# Fitting a minibinder to the minor curlin subunit

The minor curlin subunit is a bacterial protein that helps start the assembly of curli fibers. The site considered here consisted mostly of its β-strands and some adjoining loops. The binder was a 94-residue protein with two helices and four strands.

Target sequence: MGQVGTDNSARVRQEGSKLLSVISQEGGNNRAKVDQAGNYNFAYIEQTGNANDASISQSAYGNSAAIIQKGSGNKANITQYGTQKTAVVVQKQSHMAIRVTQR

Starting binder: MKEFEYSPNSLAIVINDDDDADELEKIVRELVKKIRKVLESDDDEEAVKTILKLLQLMQKFLGKDRKEPFPFSVDVVVQSDDGEVDVDVDNESQ

A model of the two together, with the target as the first chain:
Amino acid sequence: MGQVGTDNSARVRQEGSKLLSVISQEGGNNRAKVDQAGNYNFAYIEQTGNANDASISQSAYGNSAAIIQKGSGNKANITQYGTQKTAVVVQKQSHMAIRVTQR
Amino acid sequence: MKEFEYSPNSLAIVINDDDDADELEKIVRELVKKIRKVLESDDDEEAVKTILKLLQLMQKFLGKDRKEPFPFSVDVVVQSDDGEVDVDVDNESQ
Repeated sequence: MGQVGTDNSARVRQEGSKLLSVISQEGGNNRAKVDQAGNYNFAYIEQTGNANDASISQSAYGNSAAIIQKGSGNKANITQYGTQKTAVVVQKQSHMAIRVTQR
Repeated sequence: MKEFEYSPNSLAIVINDDDDADELEKIVRELVKKIRKVLESDDDEEAVKTILKLLQLMQKFLGKDRKEPFPFSVDVVVQSDDGEVDVDVDNESQ
């Protein structure tokens, strides 16, 4: 599928204060979503390649998360329910699926 | 509440911090440059170390208005070569 219309998409929802989301996308058909509620949460998504899907959800405070996808067709999800949690997911190959939940 | 959608090949920096937004944006742009440079190499261990250091710096900056900074420790780093990985961590406070 060559590119027609939107190649990459990013969506950020923030509800609270002292919240920072950074989404960096290179390539095509990458999808990134960050949902931040609470305070002092930092999310970082870096997608290099095609058709990668990344989602970060943070719902308390002091949480840090990064998803790095360097391939195609990868899926990653980080959900942080607790406080002061740190998670990093790195996918270098293709068609990998990683789900991290921290309580 | 902020909602934001963006076009391809872009850098989205979304900040909900009225006091420090301009300063944060400058710091984030430098952070992204460093991460992108380290990701150009084949050294995945160095990339992870750099990402963690930068996460720690940003957390410290976000919480600089606190009397005590949030502790920062690495809880989960998942690197996978192939297949599917599901990690569920239920840690009690130490």

All structures and effects on binding here are a model's estimates, presumably reasonable but never measured. Each round added mutations to the baseline, the best design up to that point. Mutations always refer to the binder, and target residues are identified as such.

## Helix 2 and the loops beyond it

Round 1 paired L55F with F70V. In helix 2, L55 packed against target F42, S64 and A66, while F70, in the following loop, lay against target Y40, Y61, G62 and Q84. Predicted affinity went down. F55 reached additional residues, including target T86 and V88, but V70 only grazed target Q84. Losing the loop's aromatic ring may have cost more than the larger helix residue could repay.

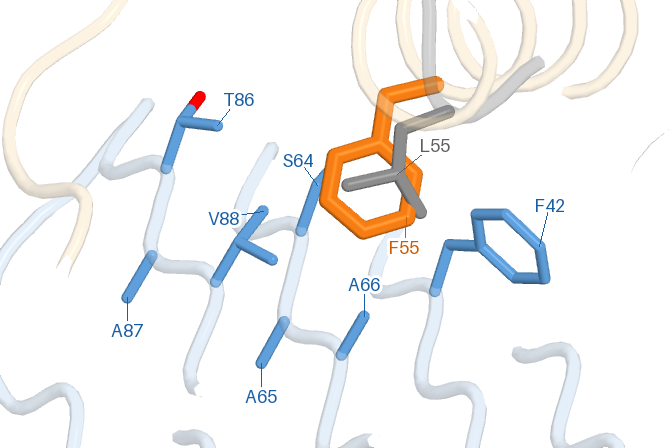
L55F beside target F42, S64, A66 and V88, with the old side chain gray, the new one orange and the target blue. The close-ups each come from a single predicted structure, whose polar contacts are dashed; the description keeps to bonds found in a majority of the models.

Round 2 made L54F and G83P. L54, in helix 2, hardly reached target F42, and loop residue G83 formed a backbone hydrogen bond with target A97. The pair was likely an improvement and became the baseline. F54 packed against target F42 and Y44, and P83 kept the backbone bond. A ring probably suited this aromatic patch, and proline may have stiffened the turn, but their contributions were not separated.

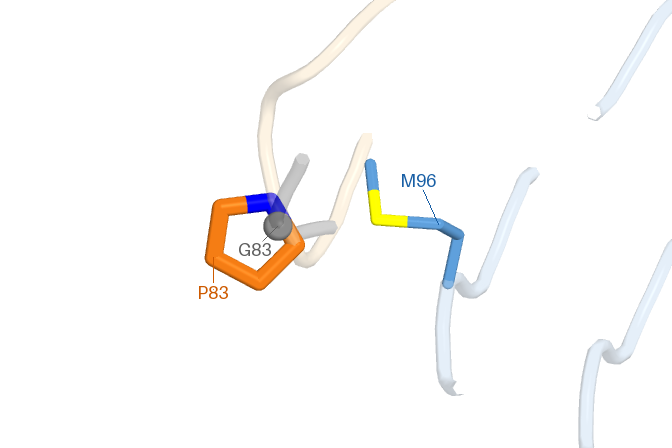
G83P beside target M96.

Round 3 combined Q59E and V76I. Q59, in helix 2, hydrogen-bonded to target S64 and the backbone of target Y40 and N63. V76, in strand 3, paired its backbone with target T86 and V88. The variant's affinity probably sank far below the baseline. E59 kept only the bond to target S64, plausibly because a carboxylate cannot donate hydrogen bonds to backbone carbonyls. I76 lost its pairing as the strand shifted, so either mutation could have been responsible.

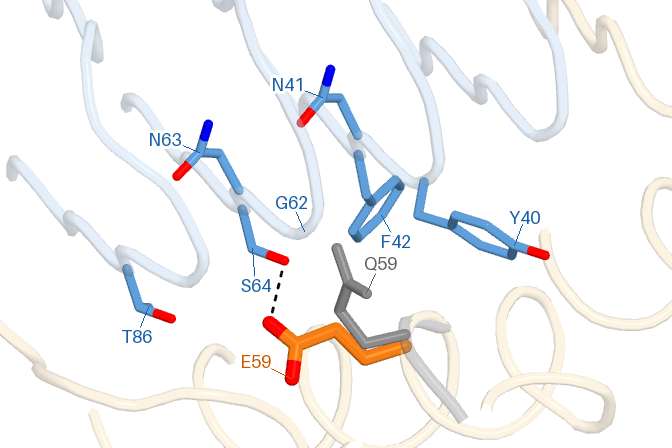
Q59E among target Y40, G62, N63 and S64.

Round 4 tested D65S and F70Y in the loop after helix 2. D65 formed a salt bridge with target K18 and a hydrogen bond with target Y40, and F70 covered the patch around target Y61. Together the mutations compromised the predicted affinity. S65 merely brushed target Y40, and Y70 target Q84. Removing a charged anchor, adding a hydroxyl, or both may have dislodged the loop.

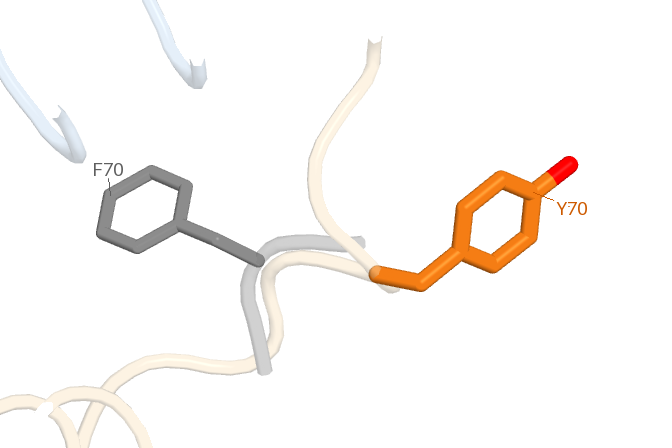
F70Y, with the old binder laid onto the new pose and no target residue near enough to draw.

## The N-terminal segment and neighboring contacts

Round 5 introduced M1V and D42E. M1 rested on target R13, and D42, in the loop between the helices, lay just within reach of target K92. The result was no real shift in predicted binding. V1 packed against target E15, and the longer E42 formed a salt bridge with target K92. Such an exposed charge pair may add little, since water competes for both partners.

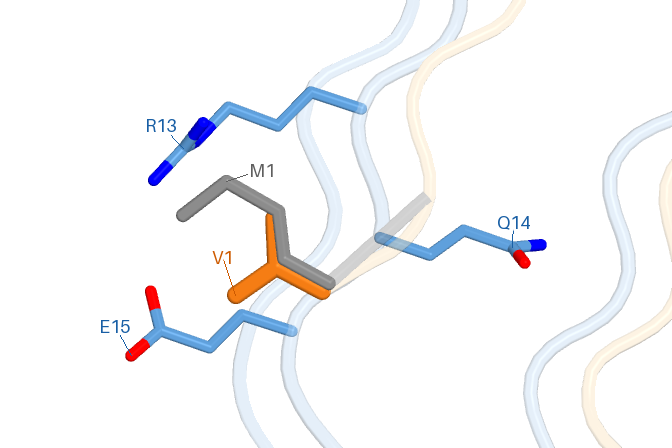
M1V near target R13, Q14 and E15.

Round 6 brought P8N and V78I. Loop residue P8 touched target T6, while V78, in strand 3, paired with target V88 and V90 and packed against target I98. The modelled hold on the target tightened, and this variant became the baseline. The binder's N8 gained a backbone hydrogen bond with the target's N8, perhaps using the amide hydrogen that proline lacks. I78 kept valine's contacts and may have filled the space better. Neither mutation was tested alone.

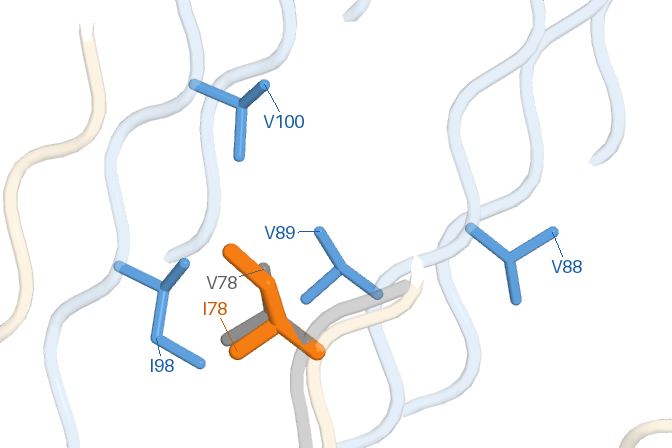
V78I among target V88, V89, I98 and V100.

## The helices and the approach to strand 3

Round 7 paired I51V with F70L. I51, in helix 2, packed against target Y44, I68 and V88, and F70 still lay on the patch around target Y61. Computed affinity fell. V51 no longer reached target Y44, L70 found no stable contact, and the binder's D65 lost its polar bonds. Valine, tyrosine and leucine had all failed to hold the patch, suggesting a specific fit for phenylalanine, although each came with another mutation.

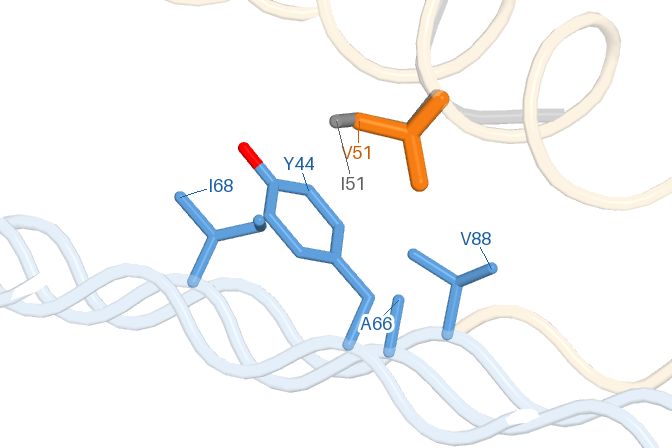
I51V beside target Y44, A66, I68 and V88.

Round 8 made Y6L and M58Y. Y6, in strand 1, packed against target A10 and shared a backbone hydrogen bond with it. M58, in helix 2, lay on target L20 and F42. This was likely a large setback. L6 kept the packing but lost the bond. Y58 touched the same residues as methionine, yet the binder's I51, L55 and L62 each gave up packing, as though the rigid ring had displaced the helix.

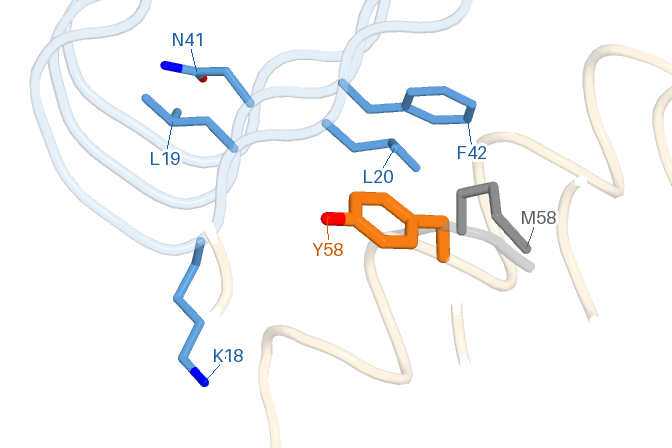
M58Y near target K18, L20 and F42.

Round 9 combined E40K and D75T. E40, in helix 1, had no consistent target contact, whereas D75, just before strand 3, hydrogen-bonded to the backbone of target T86. Affinity probably dropped below the baseline. K40 scarcely met target E26, and T75 gained bonds to target V88 and Q102. However, the binder's D65 and F70 both let go of target Y40, so rearranging this loop may have outweighed the gains.

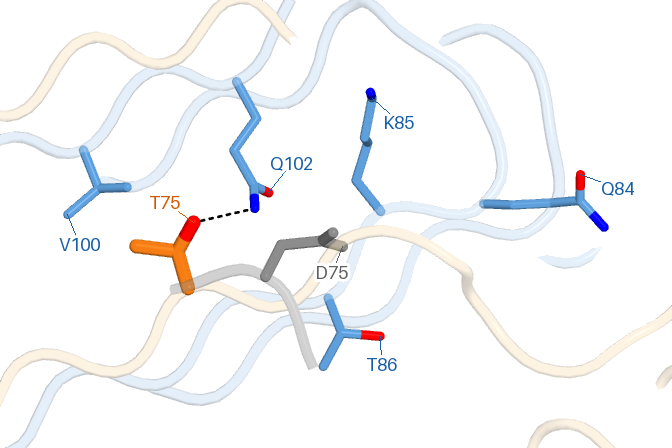
D75T near target K85, T86 and Q102.

Round 10 tested K2E and R36E. K2, in strand 1, paired its backbone with target Q14. R36, in helix 1, hydrogen-bonded to target S24 and formed a salt bridge with target E46. These charge reversals reduced the predicted affinity. Both hydrogen bonds survived, but E36 now placed a negative charge beside target E46. Exchanging attraction for repulsion was the likeliest cause.

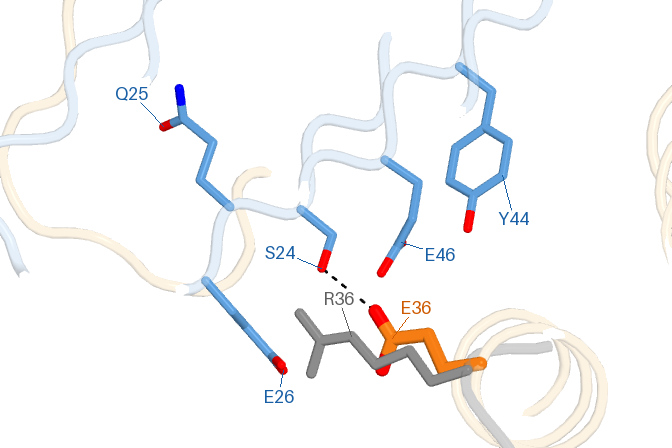
R36E beside target S24, Y44 and E46.

Round 11 introduced F54W and D81Y. F54 packed against target F42 and Y44, and loop residue D81 only skimmed target Q93 and M96. A decline in predicted binding followed. W54 also reached target V22, but the binder's I51 lost target Y44, and Y81 made almost no contact. Tryptophan may have been too large for a space that phenylalanine filled adequately.

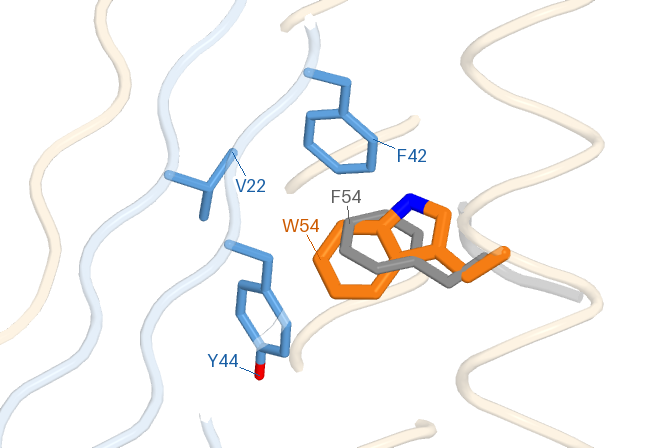
F54W against target V22, F42 and Y44.

## The strands and their turns

Round 12 brought N16Q and V85G. N16, in strand 2, hydrogen-bonded to the backbone of target G16, K18 and L19. V85, in strand 4, paired with target A97 and R99 and touched target I98. The modelled hold was neither tighter nor looser. Q16 traded the bond to target G16 for packing on target L19, and G85 retained only the pairing with target R99. The remaining backbone bonds were apparently sufficient.

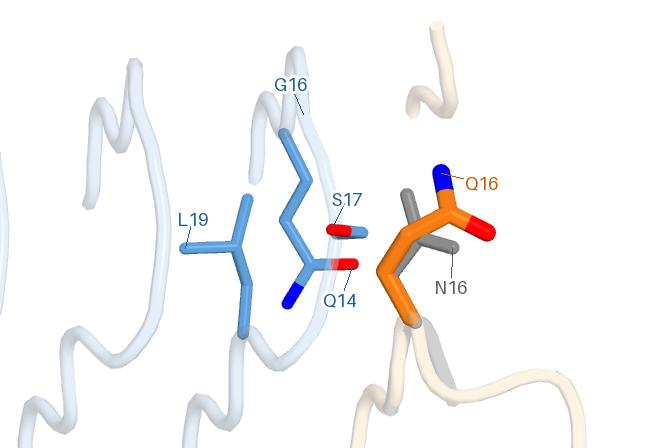
N16Q near target Q14, G16, S17 and L19.

Round 13 paired N9K with V85L. Loop residue N9 was in marginal contact with target Q25, and the V85 side chain leaned on target I98. Predicted affinity stayed about the same. K9 remained marginal, while L85 kept its backbone pairing without packing on target I98. With glycine and leucine both tolerated, the side chain at position 85 seemed to matter little.

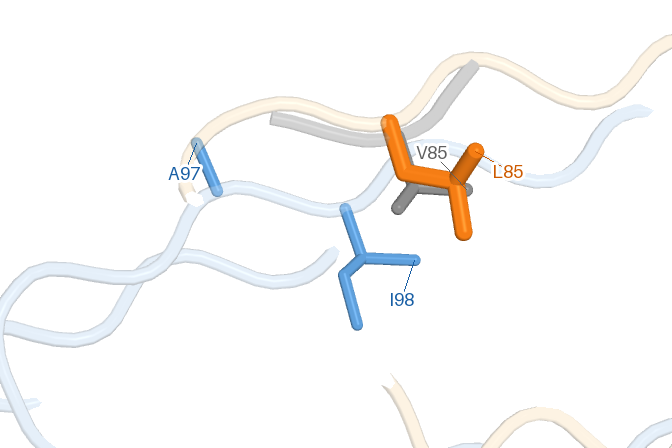
V85L beside target A97 and I98.

Round 14 made E3L and M58L. E3, in strand 1, lay against target R13, and M58 against target L20 and F42. The pair was likely a setback. L3 touched target R11 as well as R13, and L58 kept methionine's partners, but the binder's I51 lost target Y44. The contacts gave no clear explanation. Position 58 may prefer a flexible, unbranched chain to either leucine or tyrosine, or the acid near the target's arginines may have been missed.

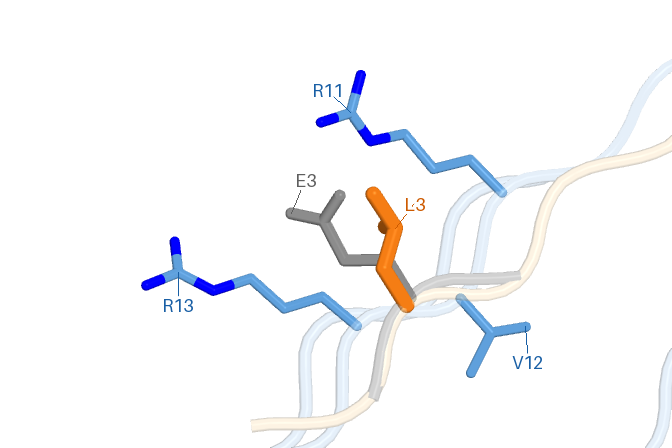
E3L along target R11, V12 and R13.

Round 15 combined V77I and D82M. V77, in strand 3, packed against target V88, and loop residue D82 lightly touched target M96. Affinity probably stayed level with the baseline. I77 and M82 only grazed those same partners, so the extra hydrophobic bulk apparently found nothing to fill.

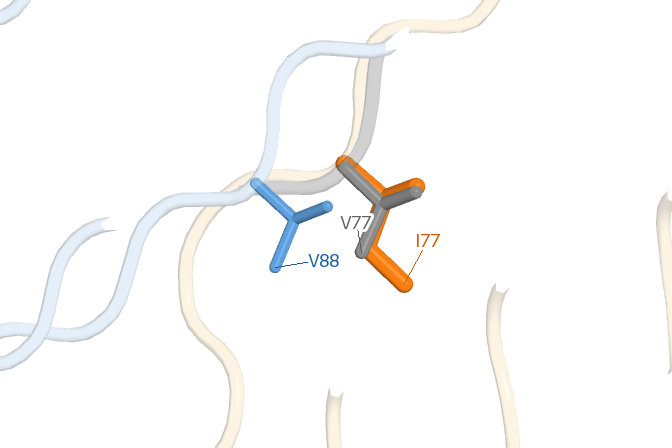
V77I beside target V88.

## Helix 2 and the start of strand 3

Round 16 tested Q59Y and V76D. Q59 bonded to target Y40, N63 and S64, while V76 paired with target T86 and V88 and packed against target A87 and Q102. The mutations severely compromised the predicted affinity. Both new residues lost the hydrogen bonds and made only glancing contacts. Tyrosine probably could not replace the compact amide, and aspartate is a poor strand former. As in round 3, the two positions changed together, leaving the blame undivided.

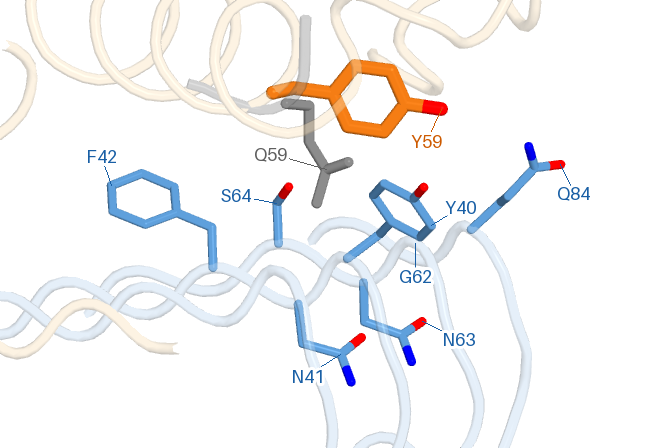
Q59Y near target Y40, G62, N63, S64 and Q84.

Round 17 introduced L55H and S93Y. L55 sat on target F42, S64 and A66, whereas S93, near the C-terminus, had no lasting contact. The result was a steep decline in predicted binding. Y93 stayed off the target, and H55 kept leucine's partners and added target A65. Burying a polar ring was the probable cost. Together with round 1, this suggested that neither ring improved on leucine here.

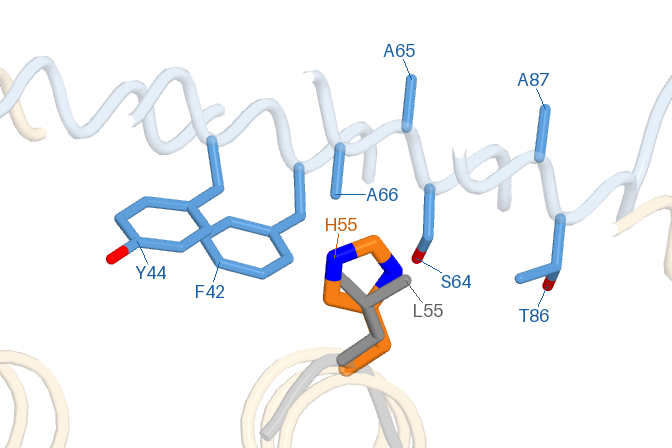
L55H among target F42, S64, A65 and A66.

Round 18 brought L52E and D75R. L52, in helix 2, packed against target V88, and D75 bonded to the backbone of target T86. The modelled hold loosened. E52 lost contact with the target, and R75 only brushed target T86 and Q102. A charge probably suited the valine surface poorly, and arginine, like threonine, did not reproduce aspartate's bonding pattern.

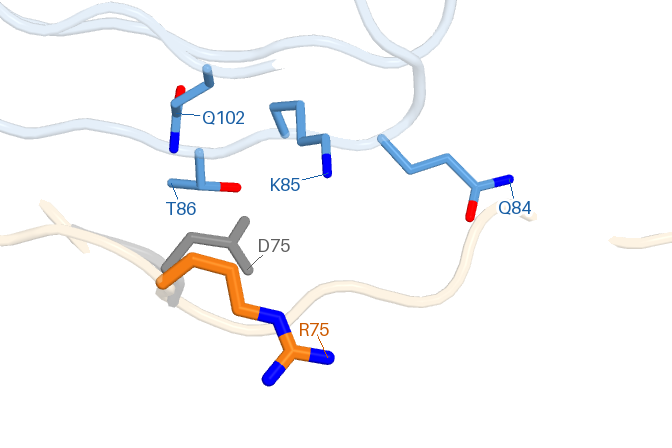
D75R near target Q84, K85, T86 and Q102.

## What the predictions favor

The best design was the round 6 baseline, carrying P8N, L54F, V78I and G83P. Its interface was predicted with confidence, and it was expected to bind better than the starting design.

Final binder: MKEFEYSNNSLAIVINDDDDADELEKIVRELVKKIRKVLESDDDEEAVKTILKFLQLMQKFLGKDRKEPFPFSVDVVIQSDDPEVDVDVDNESQ

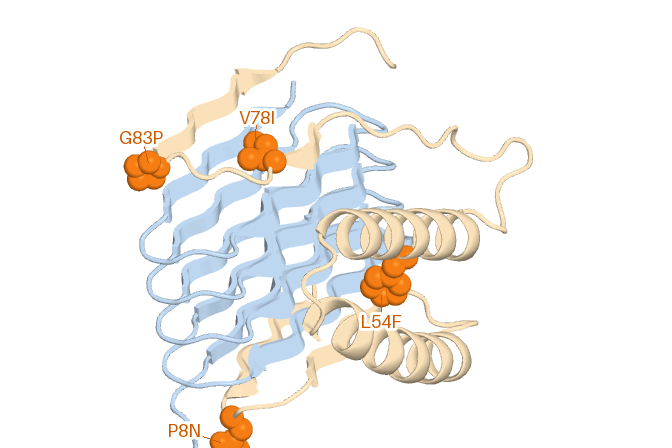
The final complex, with the target pale blue, the binder pale orange and the side chains that differ from the start as orange spheres.

The predictions favored a binder that paired its strands with the target's and laid a helix across the face between them. That meant preserving backbone bonds along the binder's strands, with an amide hydrogen available at position 8, valine at 76 and isoleucine at 78. Against target L20, F42, Y44, A66, I68 and V88, the preferred binder side chains were hydrophobic and closely sized: I51, L52, F54, L55 and M58. Binder F70 suited the patch around target Y40 and Y61.

The favored polar anchors on the binder were an amide at 59 for the backbone of target Y40 and N63, a positive charge at 36 for target E46, and aspartates at 65 and 75 for target K18 and T86. Binder positions 1, 9, 16, 42, 77, 82 and 85 tolerated the substitutions tried.

Because mutations came in pairs, each preference remained an inference. The predictions argued against oversized or polar residues on the helix's packing face, an acid next to target E46, and changes that unseated the loop around binder F70 or the pairing of strand 3.